The target is a TLDc domain-containing protein from Euteleostomi, possibly a single domain of it.

Target sequence: MGGMDCNTSTLTVIRDNCGQVFGAFCPTTLRISMSYYGTGHTFLFSFSPQLQVYEWKFSNSFFVKGSPDYLAFGGGGGLFGLWLDDGLIRGQSQRCDTFDNDVLSSSDDFLINDLEVWAIS

Starting nanobody binder, numbered sequentially like the target: QVQLQESGGGLVQSGGSLRLSCAASRNIAIVYYRGWYRQAPGNQRELVASISLLGSIEYVDSVKGRFTISRDIAENTVYLQMNSLNPEDTAVYYCKGKGKGFGTTLDYWGKGTQVTVSS

Predicted structure:
């Protein structure tokens, strides 16, 4: 990532195959890492059934993880607030310690219909 | 809809360098995957280098060590630094982006920029 802006915030927005819209805000550039990264400004959101924003609960520092096999936001106890596979075909959402979030979609597992990542400066 | 604009092509002597840029339209979401492809006359379009959403990079063997792909996320722009150019690198270079929509991967292509390497 030579010379790249590592501090560019990103907003990941997903619409699943049932029309539910949700995602995550990450205050740092998304990247592959062996461990969690990000800051407490990371949050999850869902528009279903109405706008909900899930902010850091100060429970842990498991904000963002970029594995070769998946991208995840929020963690603890083997659960992810928002989890996306490497092919961006399917994802999962479960209540995680970091954000104490509701499941972001209508079920724990979802198919990704649309995905957008926005740079926020 | 995504529009990709390449720039930086031109004529250069063998052993020279060029830097290509691929900017995405500022009015749309970031295309999460970007790649450089090239096509010489009479040949199929081939991958040169790519960078994924998470920053994973791939190069075709013939350019490894000579070409470097990089990105500027804030400017929604991807670069290809081409060093130690030789005549076999002569081609039209195309920027490709991928998006996810309507349940499928969407491909976006630029119009291309000519790179000519003289001996």
């Amino acid at each position: 990532m030579g010379g790249m802006d590592c501090n560019t915030s990103t907003l990941t927005v997903i619409r699943d195959n049932c029309g539910q819209v949700f995602g995550a805000f990450c205050p740092t550039t998304l990247r592959i890492s062996m461990s969690y990264y990000g800051t407490g400004h990371t949050f999850l959101f869902s528009f279903s059934p109405q706008l909900q924003v899930y902010e850091w609960k100060f429970s842990n520092s498991f904000f963002v993880k970029g594995s070769p096999d998946y991208l995840a936001f929020g963690g603890g106890g083997g659960l992810f607030g928002l989890w996306l596979d490497d092919g961006l075909i399917r994802g999962q959402s479960q209540r995680c310690d970091t954000f104490d979030n509701d499941v972001l979609s209508s079920s724990d597992d979802f198919l990704i219909n649309d995905l957008e990542v926005w740079a926020i400066s | 809809q995504v529009q990709l604009q390449e720039s930086g092509g031109g004529l250069v002597q063998s052993g020279g360098s060029l830097r290509l840029s691929c900017a995405a339209s500022r009015n749309i979401a970031i295309v999460y995957y970007r790649g450089w492809y090239r096509q010489a006359p009479g040949n199929q379009r081939e991958l040169v280098a790519s960078i994924s959403l998470l920053g994973s990079i791939e190069y075709v063997d013939s350019v490894k060590g000579r070409f470097t792909i990089s990105r500027d996320i804030a400017e929604n722009t991807v670069y290809l630094q081409m060093n130690s150019l030789n005549p076999e690198d002569t081609a039209v270079y195309y920027c490709k982006g991928k998006g996810k929509g309507f349940g499928t991967t969407l491909d976006y292509w630029g119009k291309g920029t000519q790179v000519t390497v003289s001996s």

All structures and binding outcomes here are predictions from computed models of the complex, not measurements.

I to L at position 28, A to L at 29 and L to F at 54: keep or toss? Toss; predicted binding worsens, and the starting design remains the reference. In the binder's CDR2, L54 rests against target L30, R31, I32, G66 and L71. The bulkier F54 keeps L71 and a backbone hydrogen bond to I32, but shifts toward Y70, D85, D86 and L88. In CDR1, L28 leans on target W118 and L29 bonds to the V117 backbone, while binder I30 loses its packing along V117 to A119. Either rearrangement could be costly.

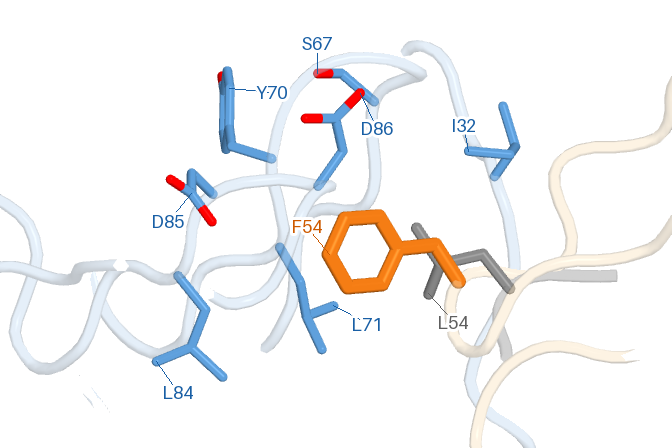
L to F at position 54 near target I32, Y70 and L71, with the old side chain gray, the new one orange and target residues blue. Each close-up shows one of several predicted models, with close polar atoms joined by dashes; the text goes by what most predictions agree on, which may be fewer bonds.

Which binds more tightly, the reference or a variant with A to F at position 29, L to F at 53 and L to H at 54? The reference, by a wide predicted margin. The variant cannot be placed reliably, so its contacts are unknown. In the reference, binder A29 meets target E116 and W118, and L53 meets target L30 and V117. Rigid rings may fit poorly where these aliphatic side chains and L54 sit.

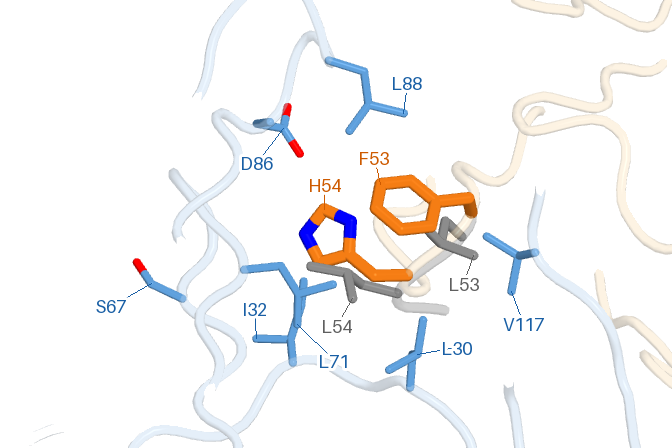
L to H at position 54 and L to F at 53, near target L30, I32 and V117.

Does K to S at position 100 affect binding? It seems to: predicted binding weakens sharply, and the model finds no dependable arrangement. Binder K100, in CDR3, lies along target I112, D114 and L115 and hydrogen-bonds to the backbones of L88 and L115. Serine is probably too short to cover this surface or reach L88.

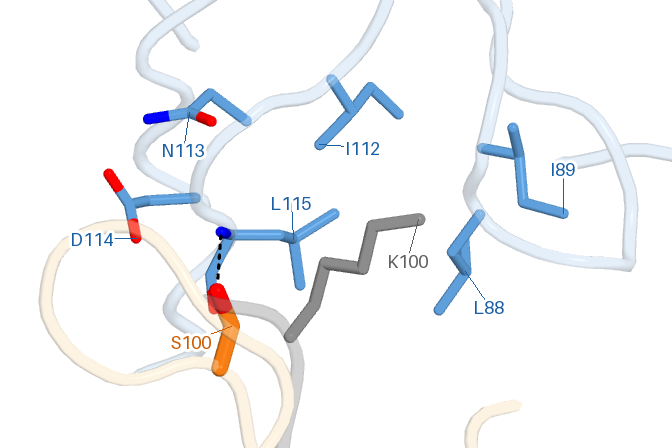
K to S at position 100, near target L88, I112 and L115.

With I to N at position 30, L to F at 53 and G to L at 55, does the binder become less sticky? Yes, far less in the prediction, and its placement is uncertain. Binder I30 normally covers target V117, W118 and A119, a hydrophobic stretch that polar asparagine should suit poorly. F53 and L55 also add bulk to CDR2, where G55 only grazes target M1, so the cause is unresolved.

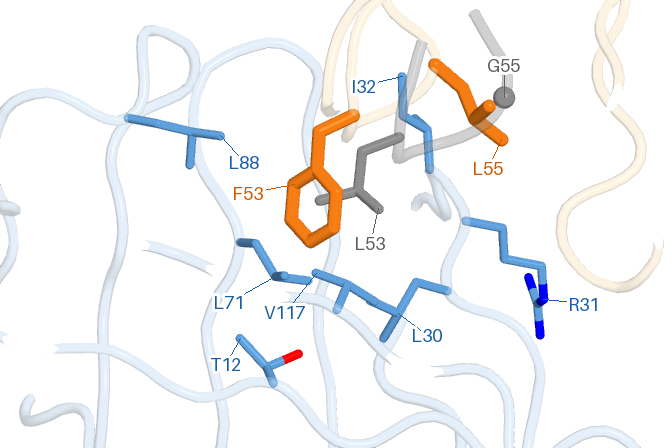
L to F at position 53 and G to L at 55, near target L30, R31 and I32.

What consequence does K to R at position 100 have? Predicted binding becomes stronger, and this variant is the new reference. Binder R100 retains packing against target I112 and L115 and the backbone bond to L115. It gives up lysine's contacts with L88 and D114, but reaches I89 and hydrogen-bonds to the I112 backbone. Arginine's long stem and flat, hydrogen-donating tip appear well matched to hydrophobic side chains bordered by exposed backbone.

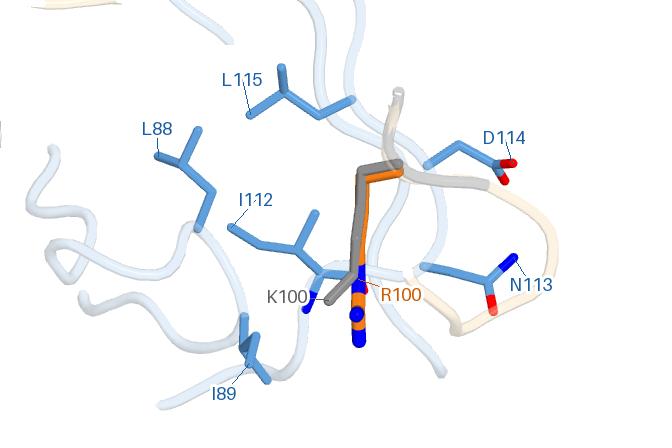
K to R at position 100, near target I89, I112 and L115.

Does a variant with I to F at position 51, L to P at 54 and G to P at 101 outperform the reference? No; it is predicted to underperform badly, with no trustworthy binding geometry. Binder I51 has no lasting target contact, and G101 only brushes target N113 and D114. Proline restricts the backbone and lacks an amide hydrogen, so it could disturb the pairing of binder position 54 with target I32 or reshape CDR3.

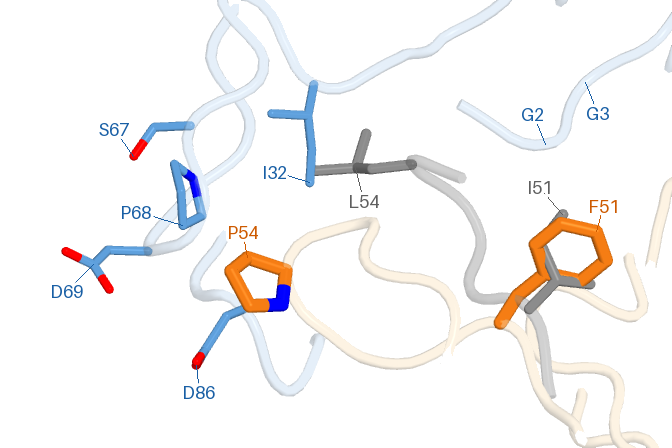
L to P at position 54 and I to F at 51, laid onto the reference pose near target I32, S67 and P68.

Y to A at position 32, I to L at 51 and G to L at 103: keep or toss? Toss; predicted binding is much worse, and the complex is poorly defined. Alanine removes the binder ring that touches target L88. Binder G103 pairs with the backbone of target N113, and leucine may crowd that close approach. The effects cannot be separated from each other or from the change at 51.

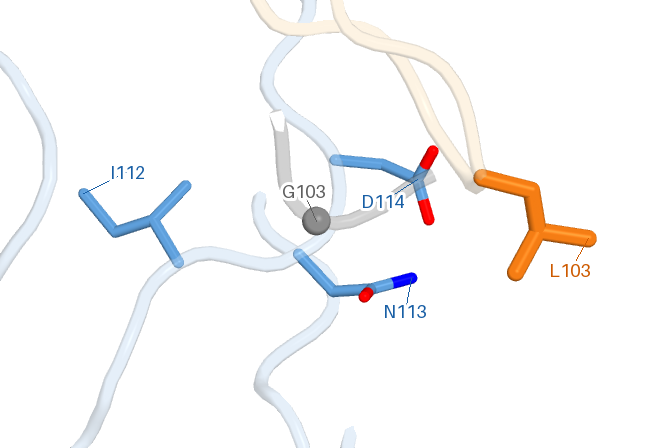
G to L at position 103, laid onto the reference pose near target I112, N113 and D114.

Compare the reference with a variant carrying N to Y at position 27, I to N at 28 and I to V at 30: which binds more tightly? Neither; the predictions look equivalent, so the reference stays. Binder V30 preserves the backbone bond to target V117 and packing against V117 and W118, though it misses A119. N28 settles against target W118, Y27 makes no steady contact, and binder Y32 gains target L115 while A29 loses its contacts. Gains and losses may balance.

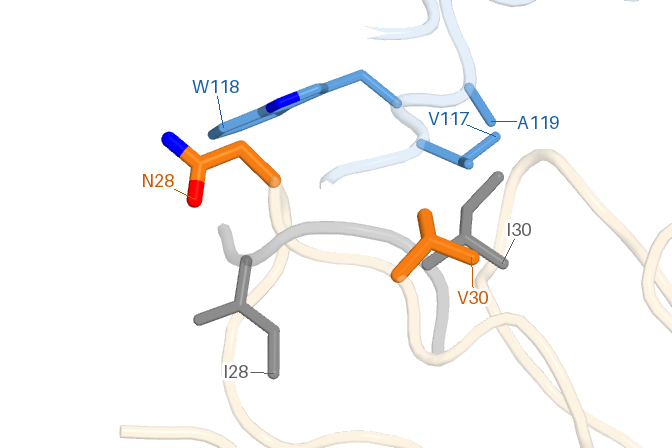
I to V at position 30 and I to N at 28, near target V117, W118 and A119.

Do N to R at position 27, I to T at 51 and I to F at 57 affect binding? They seem to: predicted binding weakens. None of the new residues holds a steady target contact, but CDR1 slips along the target strand. The backbone bond to target V117 passes from binder I30 to A29, and I30 packs against E116 instead of V117. An indirect change in loop shape may be responsible.

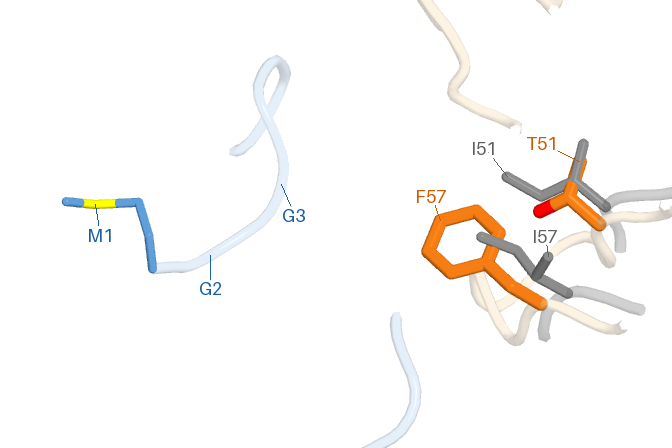
I to F at position 57 and I to T at 51, with target M1, G2 and G3.

With L to M at position 54, I to A at 57 and R to K at 100, does the binder become less sticky? Yes, predicted binding falls steeply. Binder M54 keeps most of leucine's contacts but loses target L30, and position 57 remains out of steady contact. K100 bonds to the target L88 backbone again, losing I89 and the bond to I112. Lysine is already the weaker choice when compared alone, so the reversal probably contributes.

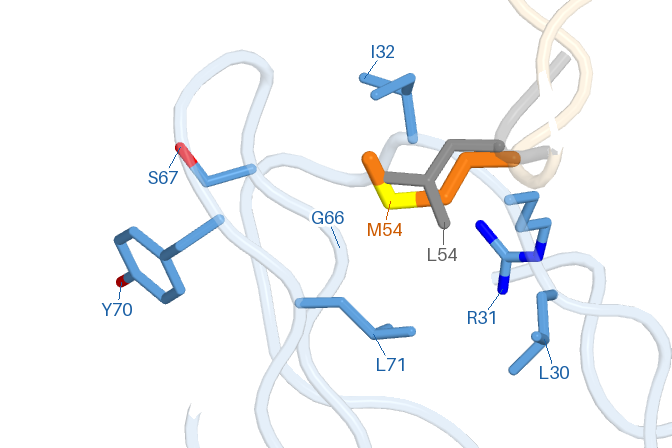
L to M at position 54, near target L30, I32 and L71.

What follows from I to M at position 30, I to N at 51 and T to L at 104? Predicted binding becomes much weaker, with no reliable placement. Flexible methionine may brace binder position 30 against target V117 less well than branched isoleucine or valine. Asparagine at 51 could also unsettle the nanobody's own packing, while the replaced T104 only skims target N113.

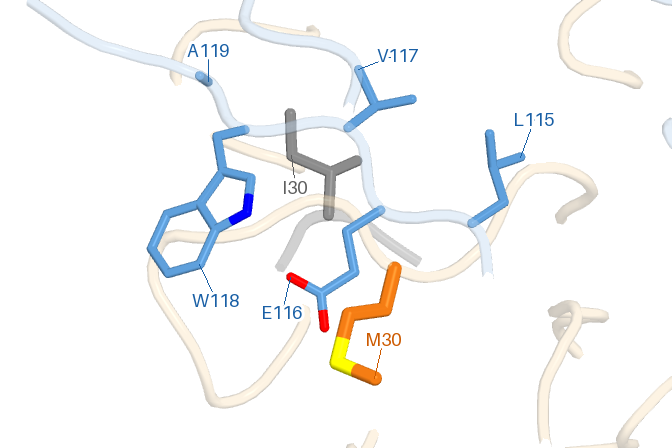
I to M at position 30, near target V117, W118 and A119.

Does a variant with I to V at position 28, A to P at 29 and F to N at 102 outperform the reference? Yes, in the prediction, and it becomes the reference. The contacts hardly explain why. Binder V28 still grazes target W118, P29 touches E116 and W118 as alanine does, and N102 keeps the backbone-mediated bonds to N113 and D114. Framework I73 loses target T8. Proline may stiffen CDR1 helpfully, and the ring at 102 seems dispensable, but no substitution is tested alone.

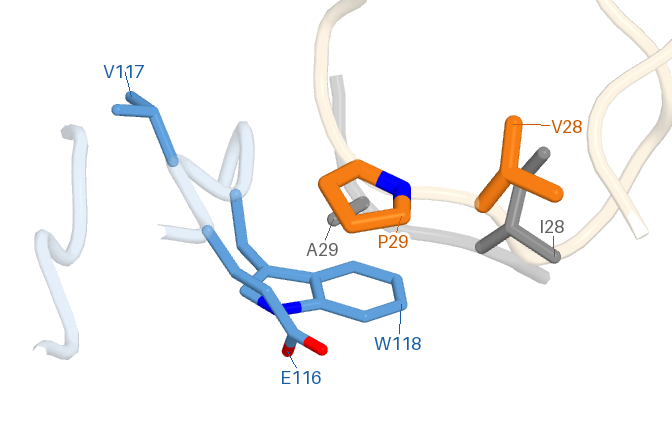
A to P at position 29 and I to V at 28, near target E116, V117 and W118.

L to D at position 54: keep or toss? Toss; predicted binding is far worse, and no convincing complex emerges. Binder L54 nestles among target L30, I32, L71 and their neighbors. Aspartate offers less hydrophobic surface and carries a charge that is costly to bury, which likely explains the loss despite nearby target R31.

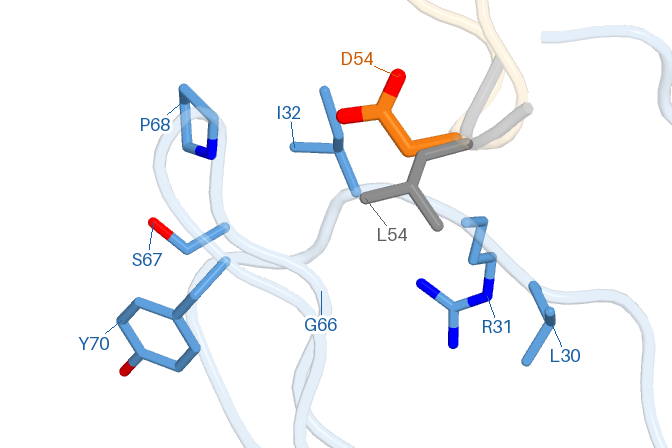
L to D at position 54, laid onto the reference pose near target L30, R31 and I32.

Which binds more tightly, the reference or a variant with S to K at position 56, I to T at 57 and G to R at 101? The variant is predicted to, and it takes over as the reference. Binder K56 lies against target I32, which serine only grazes, plausibly using its longer hydrocarbon stem. T57 makes no steady contact, and R101 only brushes target N113 and D114, so a salt bridge cannot be claimed. Binder I73 trades target D5 for T8, and G103 gives up some hydrogen bonding to N113. Credit belongs to the combination.

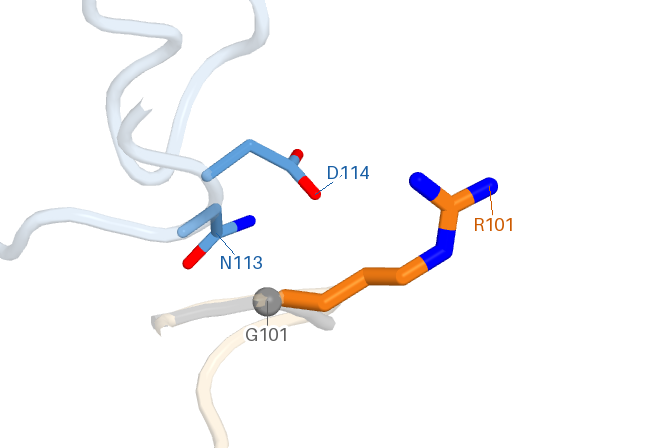
G to R at position 101, near target N113 and D114.

Do I to R at position 30, Y to R at 32 and G to T at 55 affect binding? They seem to: predicted binding weakens greatly. Binder R30 holds target V117 but loses A119, R32 holds L88 but loses L115, and T55 just grazes target L30. Packing also thins at binder L53, L54 and R100. Charged groups on this largely hydrophobic surface may loosen the whole fit.

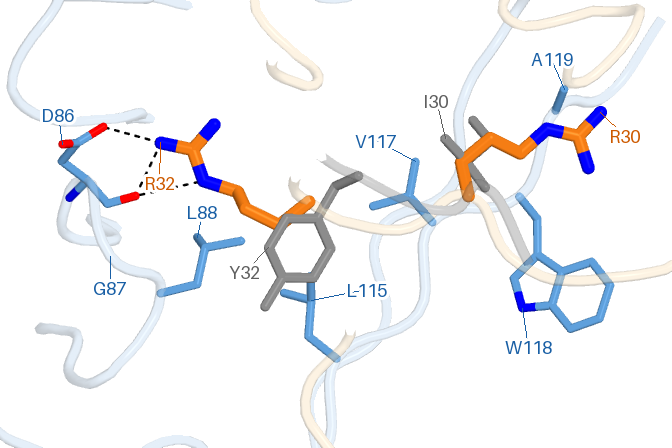
I to R at position 30 and Y to R at 32, near target L88, L115 and V117.

With Y to L at position 32, L to N at 53 and R to W at 101, does the binder become less sticky? Yes, much less by prediction. Binder L32 leaves target L88 and L115 for V117, while polar N53 leaves target L30 and V117 for L88. Binder W101 gains packing against target D114, and I30 against W118, but these apparently cannot offset the disrupted hydrophobic contacts.

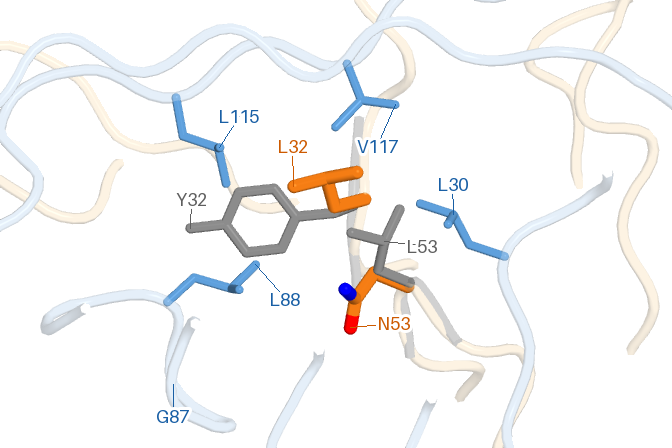
L to N at position 53 and Y to L at 32, near target L30, L88 and V117.

What consequence do Y to M at position 32, G to S at 55 and T to L at 105 have? Predicted binding becomes far weaker. Binder M32 keeps target L115 but loses L88, suggesting that tyrosine's broad ring spans them better. S55 and L105 make no steady contact. Binder R100 also loses packing against L115, and framework R71 loses its bond to the target L30 backbone.

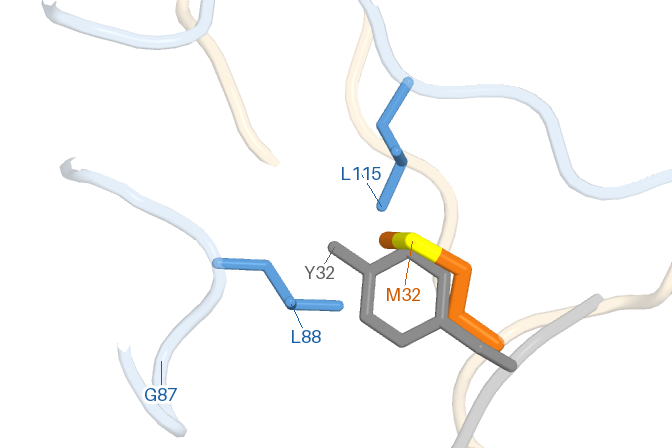
Y to M at position 32, near target G87, L88 and L115.

The best design overall carries forward V28, P29, K56, T57, R100, R101 and N102. It is predicted to bind far better than the start, with a confidently modeled interface.

Final sequence: QVQLQESGGGLVQSGGSLRLSCAASRNVPIVYYRGWYRQAPGNQRELVASISLLGKTEYVDSVKGRFTISRDIAENTVYLQMNSLNPEDTAVYYCKGKGRRNGTTLDYWGKGTQVTVSS

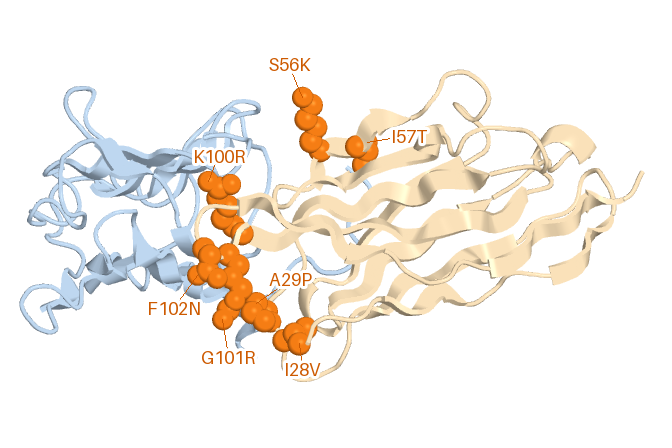
The whole final complex, with the target pale blue, the binder pale orange and side chains that differ from the start as orange spheres.

The predictions favor a binder that hydrogen-bonds along the backbone of the target's N113 to V117 strand, through binder positions 30, 100, 102 and 103, and covers the hydrophobic side chains nearby. Substitutions made alone give the firmest lessons: arginine at 100 beats lysine, which far surpasses serine, and leucine at 54, beside target L30, I32 and L71, is strongly preferred to aspartate.

The combined variants more tentatively favor a branched hydrophobic residue at binder position 30, tyrosine at 32 to span target L88 and L115, leucine at 53 against target L30 and V117, and glycine at 103. Proline at 29 and lysine at 56 fit well within their combinations. The models argue against shortening position 100, putting charged or polar groups on the hydrophobic contacts at 30, 53 and 54, or placing rings at 53 and 54. Replacing binder I51 or G55 also calls for caution, since every variant that does so fares worse, although neither is changed alone.